Scientist: An asparagine at the end of a helix marks this site on a Clostridium fluoroacetyl-CoA-specific thioesterase-like domain-containing protein. The binder is a nanobody, numbered sequentially along its chain.

The target is: MDFNALFKIGETLVNEYIVKSEDTADFIGNKGVTTLSTPSMIRFIEDTANHIVVDNMPQNYRSVGTKINVEHINPTSINTKVTVKATLVAIEGRKLSYTVEAFNEKCKIGFGIYEQHIINLGNFLSKD

The starting nanobody is: DVQLVESGGGLVQPGGSLRLSCAASGDTISKYPMGWYRQAPGKQRELVATINKKVRSAYADSVKGRFTISRDNAKNTVYLQMNSLRPEDTAVYYCNANKRSRSGRRYNYWGQGTLVTVSS

Predicted complex (target, then binder):
Amino acid sequence: MDFNALFKIGETLVNEYIVKSEDTADFIGNKGVTTLSTPSMIRFIEDTANHIVVDNMPQNYRSVGTKINVEHINPTSINTKVTVKATLVAIEGRKLSYTVEAFNEKCKIGFGIYEQHIINLGNFLSKD
Amino acid sequence: DVQLVESGGGLVQPGGSLRLSCAASGDTISKYPMGWYRQAPGKQRELVATINKKVRSAYADSVKGRFTISRDNAKNTVYLQMNSLRPEDTAVYYCNANKRSRSGRRYNYWGQGTLVTVSS
Repeated sequence: MDFNALFKIGETLVNEYIVKSEDTADFIGNKGVTTLSTPSMIRFIEDTANHIVVDNMPQNYRSVGTKINVEHINPTSINTKVTVKATLVAIEGRKLSYTVEAFNEKCKIGFGIYEQHIINLGNFLSKD
Repeated sequence: DVQLVESGGGLVQPGGSLRLSCAASGDTISKYPMGWYRQAPGKQRELVATINKKVRSAYADSVKGRFTISRDNAKNTVYLQMNSLRPEDTAVYYCNANKRSRSGRRYNYWGQGTLVTVSS
């Protein structure tokens, strides 16, 4: 199966998230730091990029993140909207590479590179 | 609640052609990846062709260049044009819709299948 035919270089996906209390650094142990944690910003980035595979692939395929290299450059308060953009920039067999950006309502809060591999879960055909 | 009904199977000689249709009801399929699978006796069901919501298609190596998947969103129908048929293409062919909910849960809908026999 030639996965390159299902994707277009330059395709951009955009998702929006609202920062919740469980998304803050305070929730994960940095007491008093009530802004979006870096791990949660990374989770938003991976979730956004994963939609290219989830929305375009047949049933037995999933994606697995293999590289994340991002900078978290501005804080975001709880209950603020975060917009994530993932742009597909390379396809190398089963490897998909993205540039990623994240914004709050005022400014860019993060950017970098994300890579994932497409995997097949086997014969998961008749049980759903 | 997508319902899928395949048609167009039959007996054909090697080198012949058939066009399979998959009529969908209960939901609009334009938003979903659609696929054709086949299962020969004693073998596992295998992906033959898929088409995504942006009308981009991919094929198994064994059928590439001979089979063409397409969709007609106005008729809520997916097709498989099968050319240069070989005895190895003999199988029951199944249509699949792979719906994703907002939560990310996947639902698979299958038709009943249509038999394609390629024989002299």

How do they meet?

Colleague: Every structure and binding effect here, however plausible, is computed rather than measured. That asparagine, target N56, hydrogen-bonds to binder N52 in CDR2. Binder K54 and R56 pair with target E11, while CDR3 reaches target V54 and Q59.

Scientist: Should I expect R100Y+G104F to boost binding?

Colleague: Yes, a boost is predicted, and this variant becomes the incumbent, the design we build on. In CDR3, Y100 keeps the arginine's contact with target V54. Glycine had no steady partner, whereas F104 lies against target D47, N50, H51 and V54. Aromatic rings plausibly cover this helix face well.

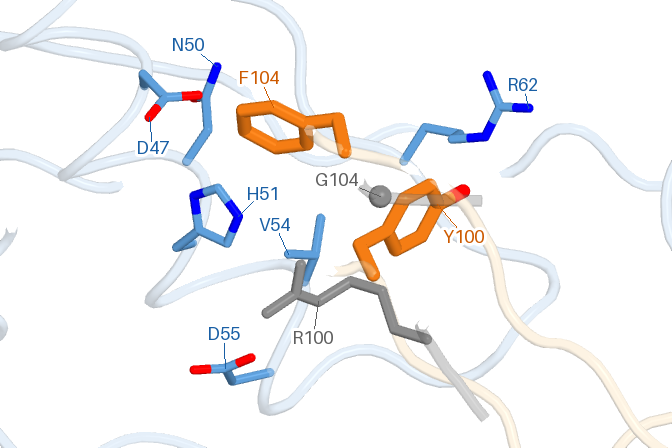
R100Y+G104F beside target D47, N50, H51 and V54, with old side chains gray, new ones orange and target residues blue. Each close-up shows one of several predicted models, with close polar atoms joined by dashes; a bond that most other predictions lack is treated as absent in the text.

Scientist: Does going back with Y100R improve binding?

Colleague: No, predicted binding worsens, so tyrosine contributes and stays. Arginine keeps target V54 and adds bonds to H51 and D55, but binder N52 and N108 lose their hydrogen bonds to target N56 and Q59. Local gains may cost contacts elsewhere.

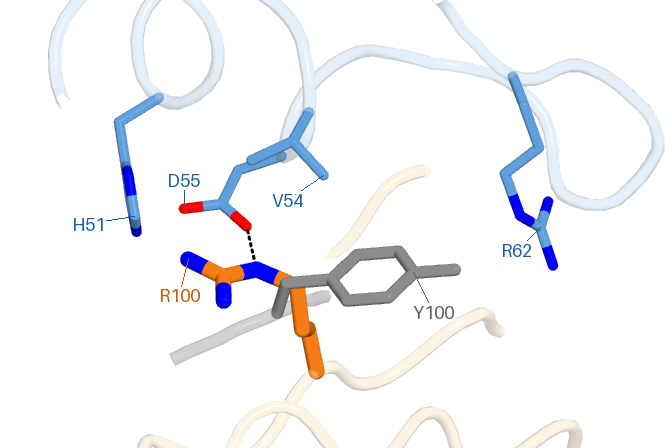
Y100R beside target H51, V54, D55 and R62.

Scientist: If N52D+A58T were adopted, would it be worth keeping?

Colleague: No, modelled binding declines sharply, and the variant cannot be placed reliably. In CDR2, N52 hydrogen-bonds to target N56 and the L6 backbone, while A58 rests on target M1 and L6. Burying a charge or crowding the alanine's space could be responsible.

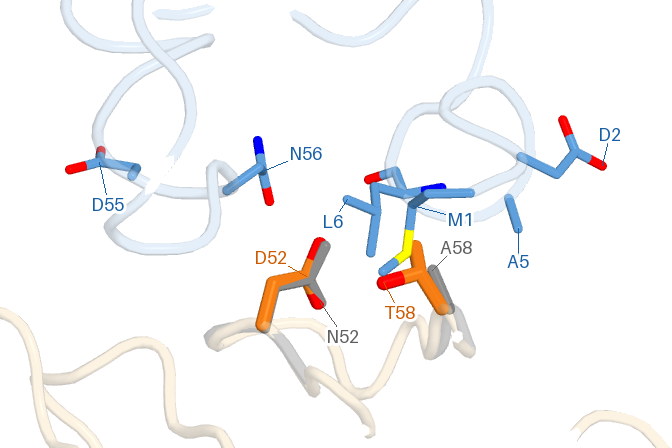
N52D+A58T laid onto the earlier design's pose, near target M1, L6 and N56.

Scientist: Weaker or stronger: the binder with R102A+S103A?

Colleague: Weaker, by prediction. In CDR3, R102 hydrogen-bonds to target N15 and, through its own backbone, to H51, which binder S103 only grazes. Neither alanine holds a steady contact, and binder N108 loses its bond to target Q59. Either replacement could matter.

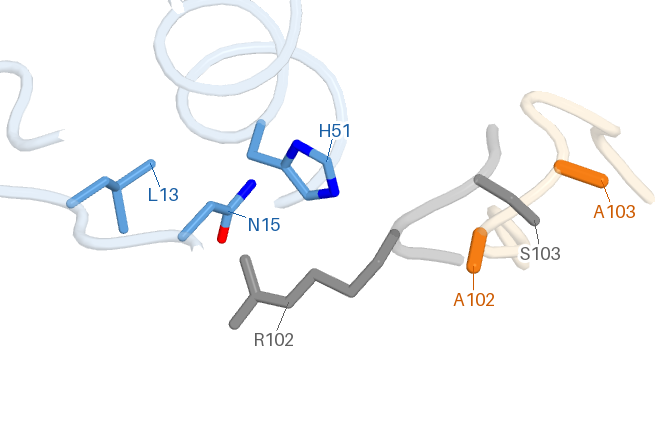
R102A+S103A beside target L13, N15 and H51.

Scientist: Does the Y100F variant lose affinity?

Colleague: No, computed affinity is about the same, and the incumbent keeps Y100. Phenylalanine still meets target V54 and also leans on R62, suggesting that the ring matters more than the hydroxyl.

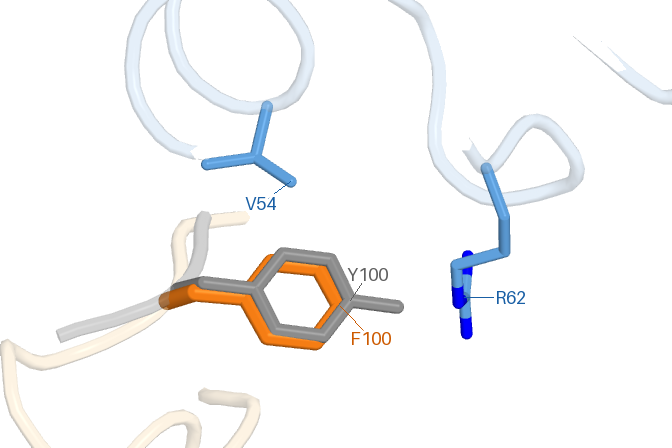
Y100F beside target V54 and R62.

Scientist: Should I expect N52M to boost binding?

Colleague: No, expect a steep decline, with no dependable binding pose. Methionine is longer and cannot reproduce the amide's hydrogen bonds to target L6 and N56, which probably help position CDR2.

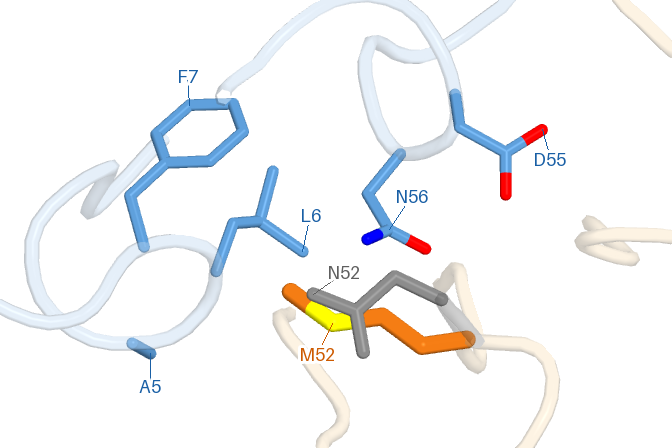
N52M near target L6, F7, D55 and N56.

Scientist: Does R56V+N108Y improve binding?

Colleague: No, predicted binding is far worse, and the variant's placement is uncertain. Binder R56 lies on target L6 and forms a salt bridge with E11, while N108 in CDR3 hydrogen-bonds to target Q59. Valine removes the charge and tyrosine adds bulk, but their effects cannot be separated.

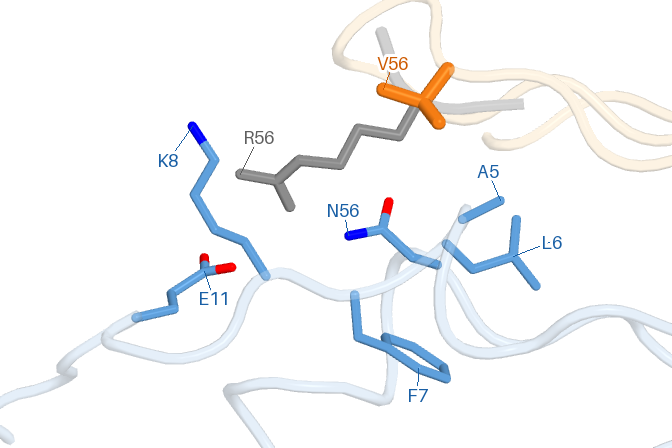
R56V near target L6, F7, K8 and E11.

Scientist: Would S103A alone be worth keeping?

Colleague: No, binding is expected to decline. Serine merely brushes target H51, alanine has no steady partner, and binder P33 even gains contact with target M57. The contacts don't explain this loss.

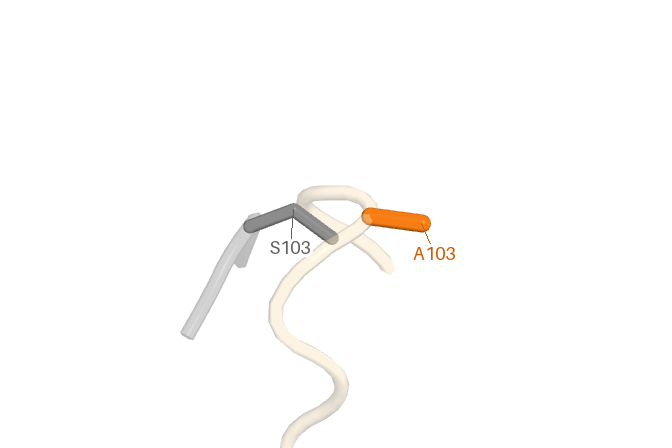
S103A with the old binder laid onto the new pose and no target residue close enough to draw.

Scientist: Weaker or stronger with R102H?

Colleague: Weaker, as modelled. Arginine's hydrogen bonds to target N15 and H51 give way to a glancing touch on H51, and binder N108 loses its bond to target Q59. Histidine, like alanine, may lack the necessary reach.

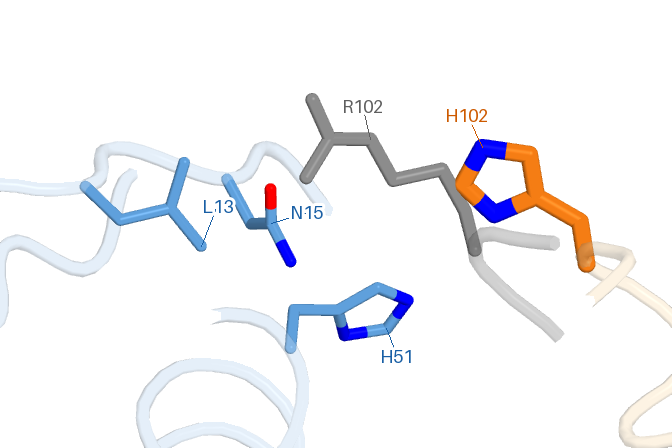
R102H beside target L13, N15 and H51.

Scientist: Does the R56N+S57D variant lose affinity?

Colleague: Yes, a loss is predicted. The new asparagine keeps target L6 but gives up the E11 salt bridge, and the aspartate, like the serine, hardly reaches the target. Contacts appear elsewhere, including binder Y37 with target N60, but binder N52 loses its bond to target N56. Making CDR2 less positive near a glutamate may hurt.

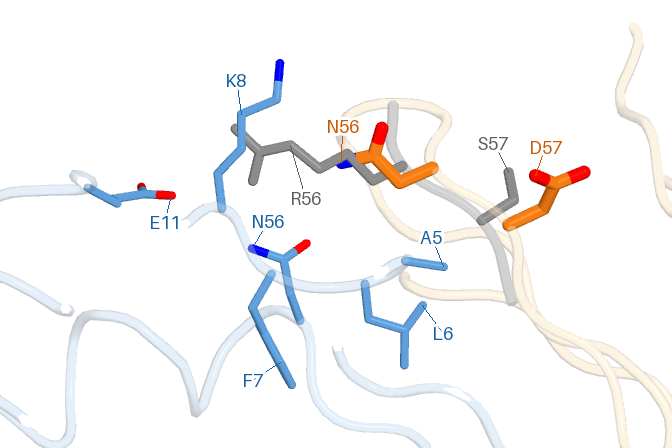
R56N+S57D near target A5, L6, E11 and N56.

Scientist: Should I expect a boost from R56Q?

Colleague: No, expect a decline. Glutamine also keeps target L6 without the E11 salt bridge. Binder Y37 gains a bond to target N60, while binder N108 loses its bond to target Q59. This single replacement strengthens the case for a positive charge here.

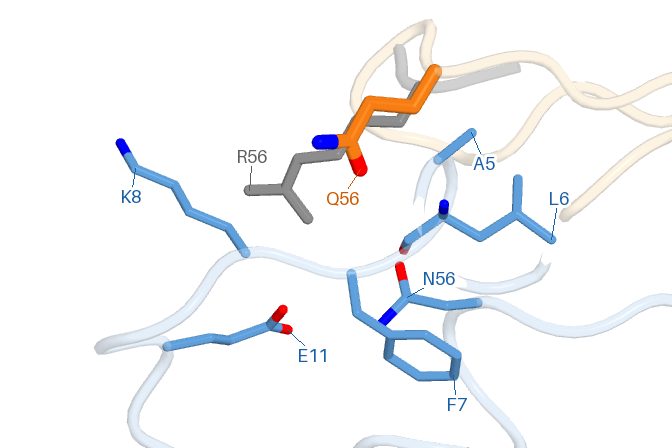
R56Q near target L6, F7, K8 and E11.

Scientist: Does P33I improve binding?

Colleague: Yes, predicted binding improves, and I33 joins the incumbent. This CDR1 proline only skims target V54 through M57, whereas isoleucine settles against D55, N56 and M57. The larger, branched side chain probably fills space at the helix end, outweighing the lost bond between binder N108 and target Q59.

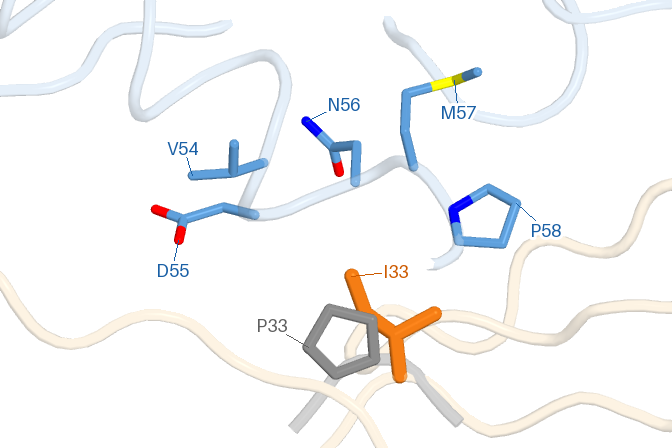
P33I beside target V54, D55, N56, M57 and P58.

Scientist: If N52S were adopted, would it be worth keeping?

Colleague: No, computed binding declines. Serine keeps the hydrogen bond to target N56 but seems too short to reach the L6 backbone as well. The framework gains contacts around target Q59 to Y61, while CDR3 loses some with target H51 and D47.

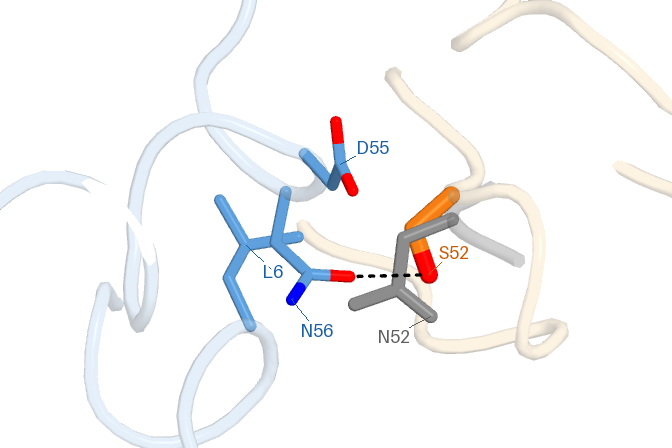
N52S beside target L6, D55 and N56.

Scientist: Weaker or stronger: the binder with R106L?

Colleague: Stronger, by prediction, so this becomes the incumbent. The CDR3 arginine hydrogen-bonds to target Q59 and pairs with D128, whereas leucine simply rests against Q59. Binder N98 gains a bond to that glutamine's backbone, and binder R102 and F104 gain packing on target N15 and R62, although contacts with target H51 and D47 are lost. The loop may sit better overall, even without the salt bridge.

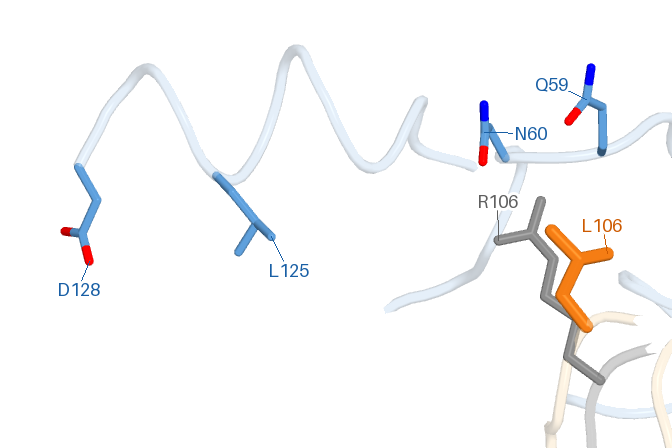
R106L beside target Q59, N60, L125 and D128.

Scientist: Does the N52L variant lose affinity?

Colleague: Yes, a large loss is predicted, and no convincing pose emerges. Leucine is near asparagine's size but cannot make its hydrogen bonds to target L6 and N56, so shape alone seems insufficient.

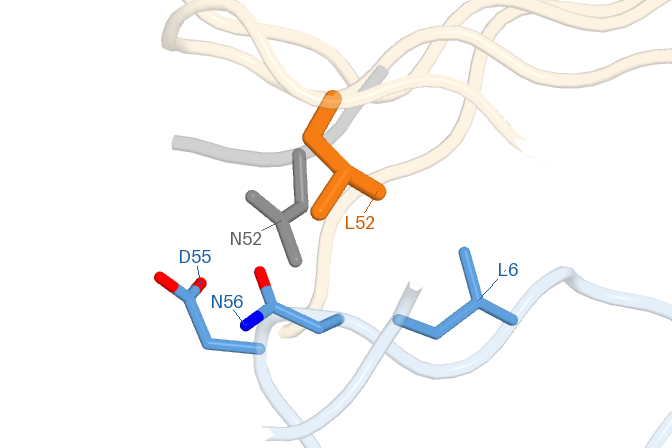
N52L beside target L6, D55 and N56.

Scientist: Should I expect S57M to boost binding?

Colleague: No, expect a decline. Both side chains only graze target A5 and L6. Over in CDR3, R102 loses contacts with target N15 and E16, and N108 its bond to target Q59. Nothing local explains why.

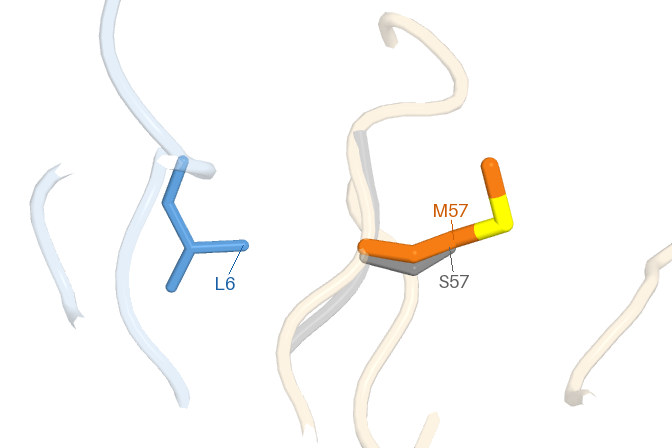
S57M beside target L6.

Scientist: Does F104Q improve binding?

Colleague: No, modelled binding worsens. The ring covers target N50, H51, V54 and R62, while glutamine offers just a hydrogen bond to R62. Binder I33, Y100 and R102 lose packing too, suggesting that the ring supports the wider interface.

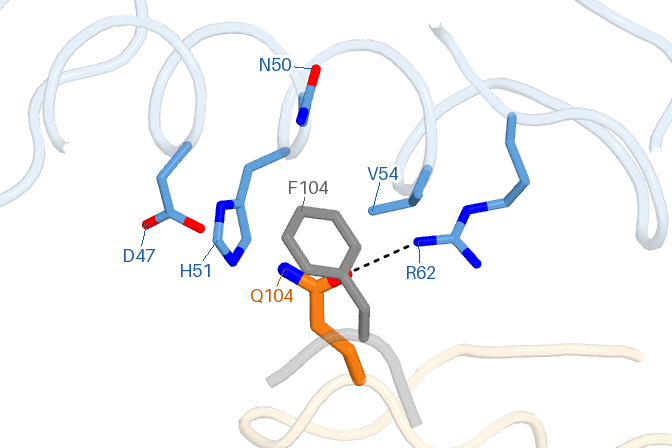
F104Q beside target D47, N50, H51, V54 and R62.

Scientist: Which design comes out best overall?

Colleague: The one carrying P33I+R100Y+G104F+R106L. It is predicted to bind far better than the start, with a confidently modelled interface.

Its sequence is: DVQLVESGGGLVQPGGSLRLSCAASGDTISKYIMGWYRQAPGKQRELVATINKKVRSAYADSVKGRFTISRDNAKNTVYLQMNSLRPEDTAVYYCNANKYSRSFRLYNYWGQGTLVTVSS

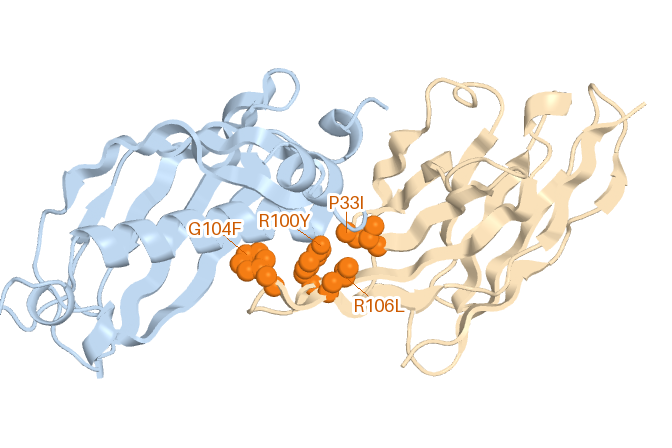
The whole final complex, with the target pale blue, the binder pale orange and side chains that differ from the start as orange spheres.

Scientist: What does this target want from a binder?

Colleague: The predictions favor precise polar contacts in CDR2. Binder N52 supplies an amide bridging target N56 and the L6 backbone, and R56 supplies positive charge beside target E11, as does K54. Binder L47, T50 and A58 cover the nonpolar patch of target M1, L6 and P58, though none is varied alone.

Along the target helix, they favor broad packing: a branched hydrophobic residue at binder position 33, tyrosine or phenylalanine at 100, and phenylalanine at 104. They also prefer the long arginine at 102, reaching target N15 and E16, and leucine at 106, which joins binder N98 and N108 around target Q59.

Above all, they argue against replacing binder N52, especially with a hydrophobic side chain. They also discourage shortening R56 or R102 and trading the aromatic rings for flexible polar groups. Binder S57 and S103 are best left as serines, since even residues that scarcely meet the target can affect predicted binding.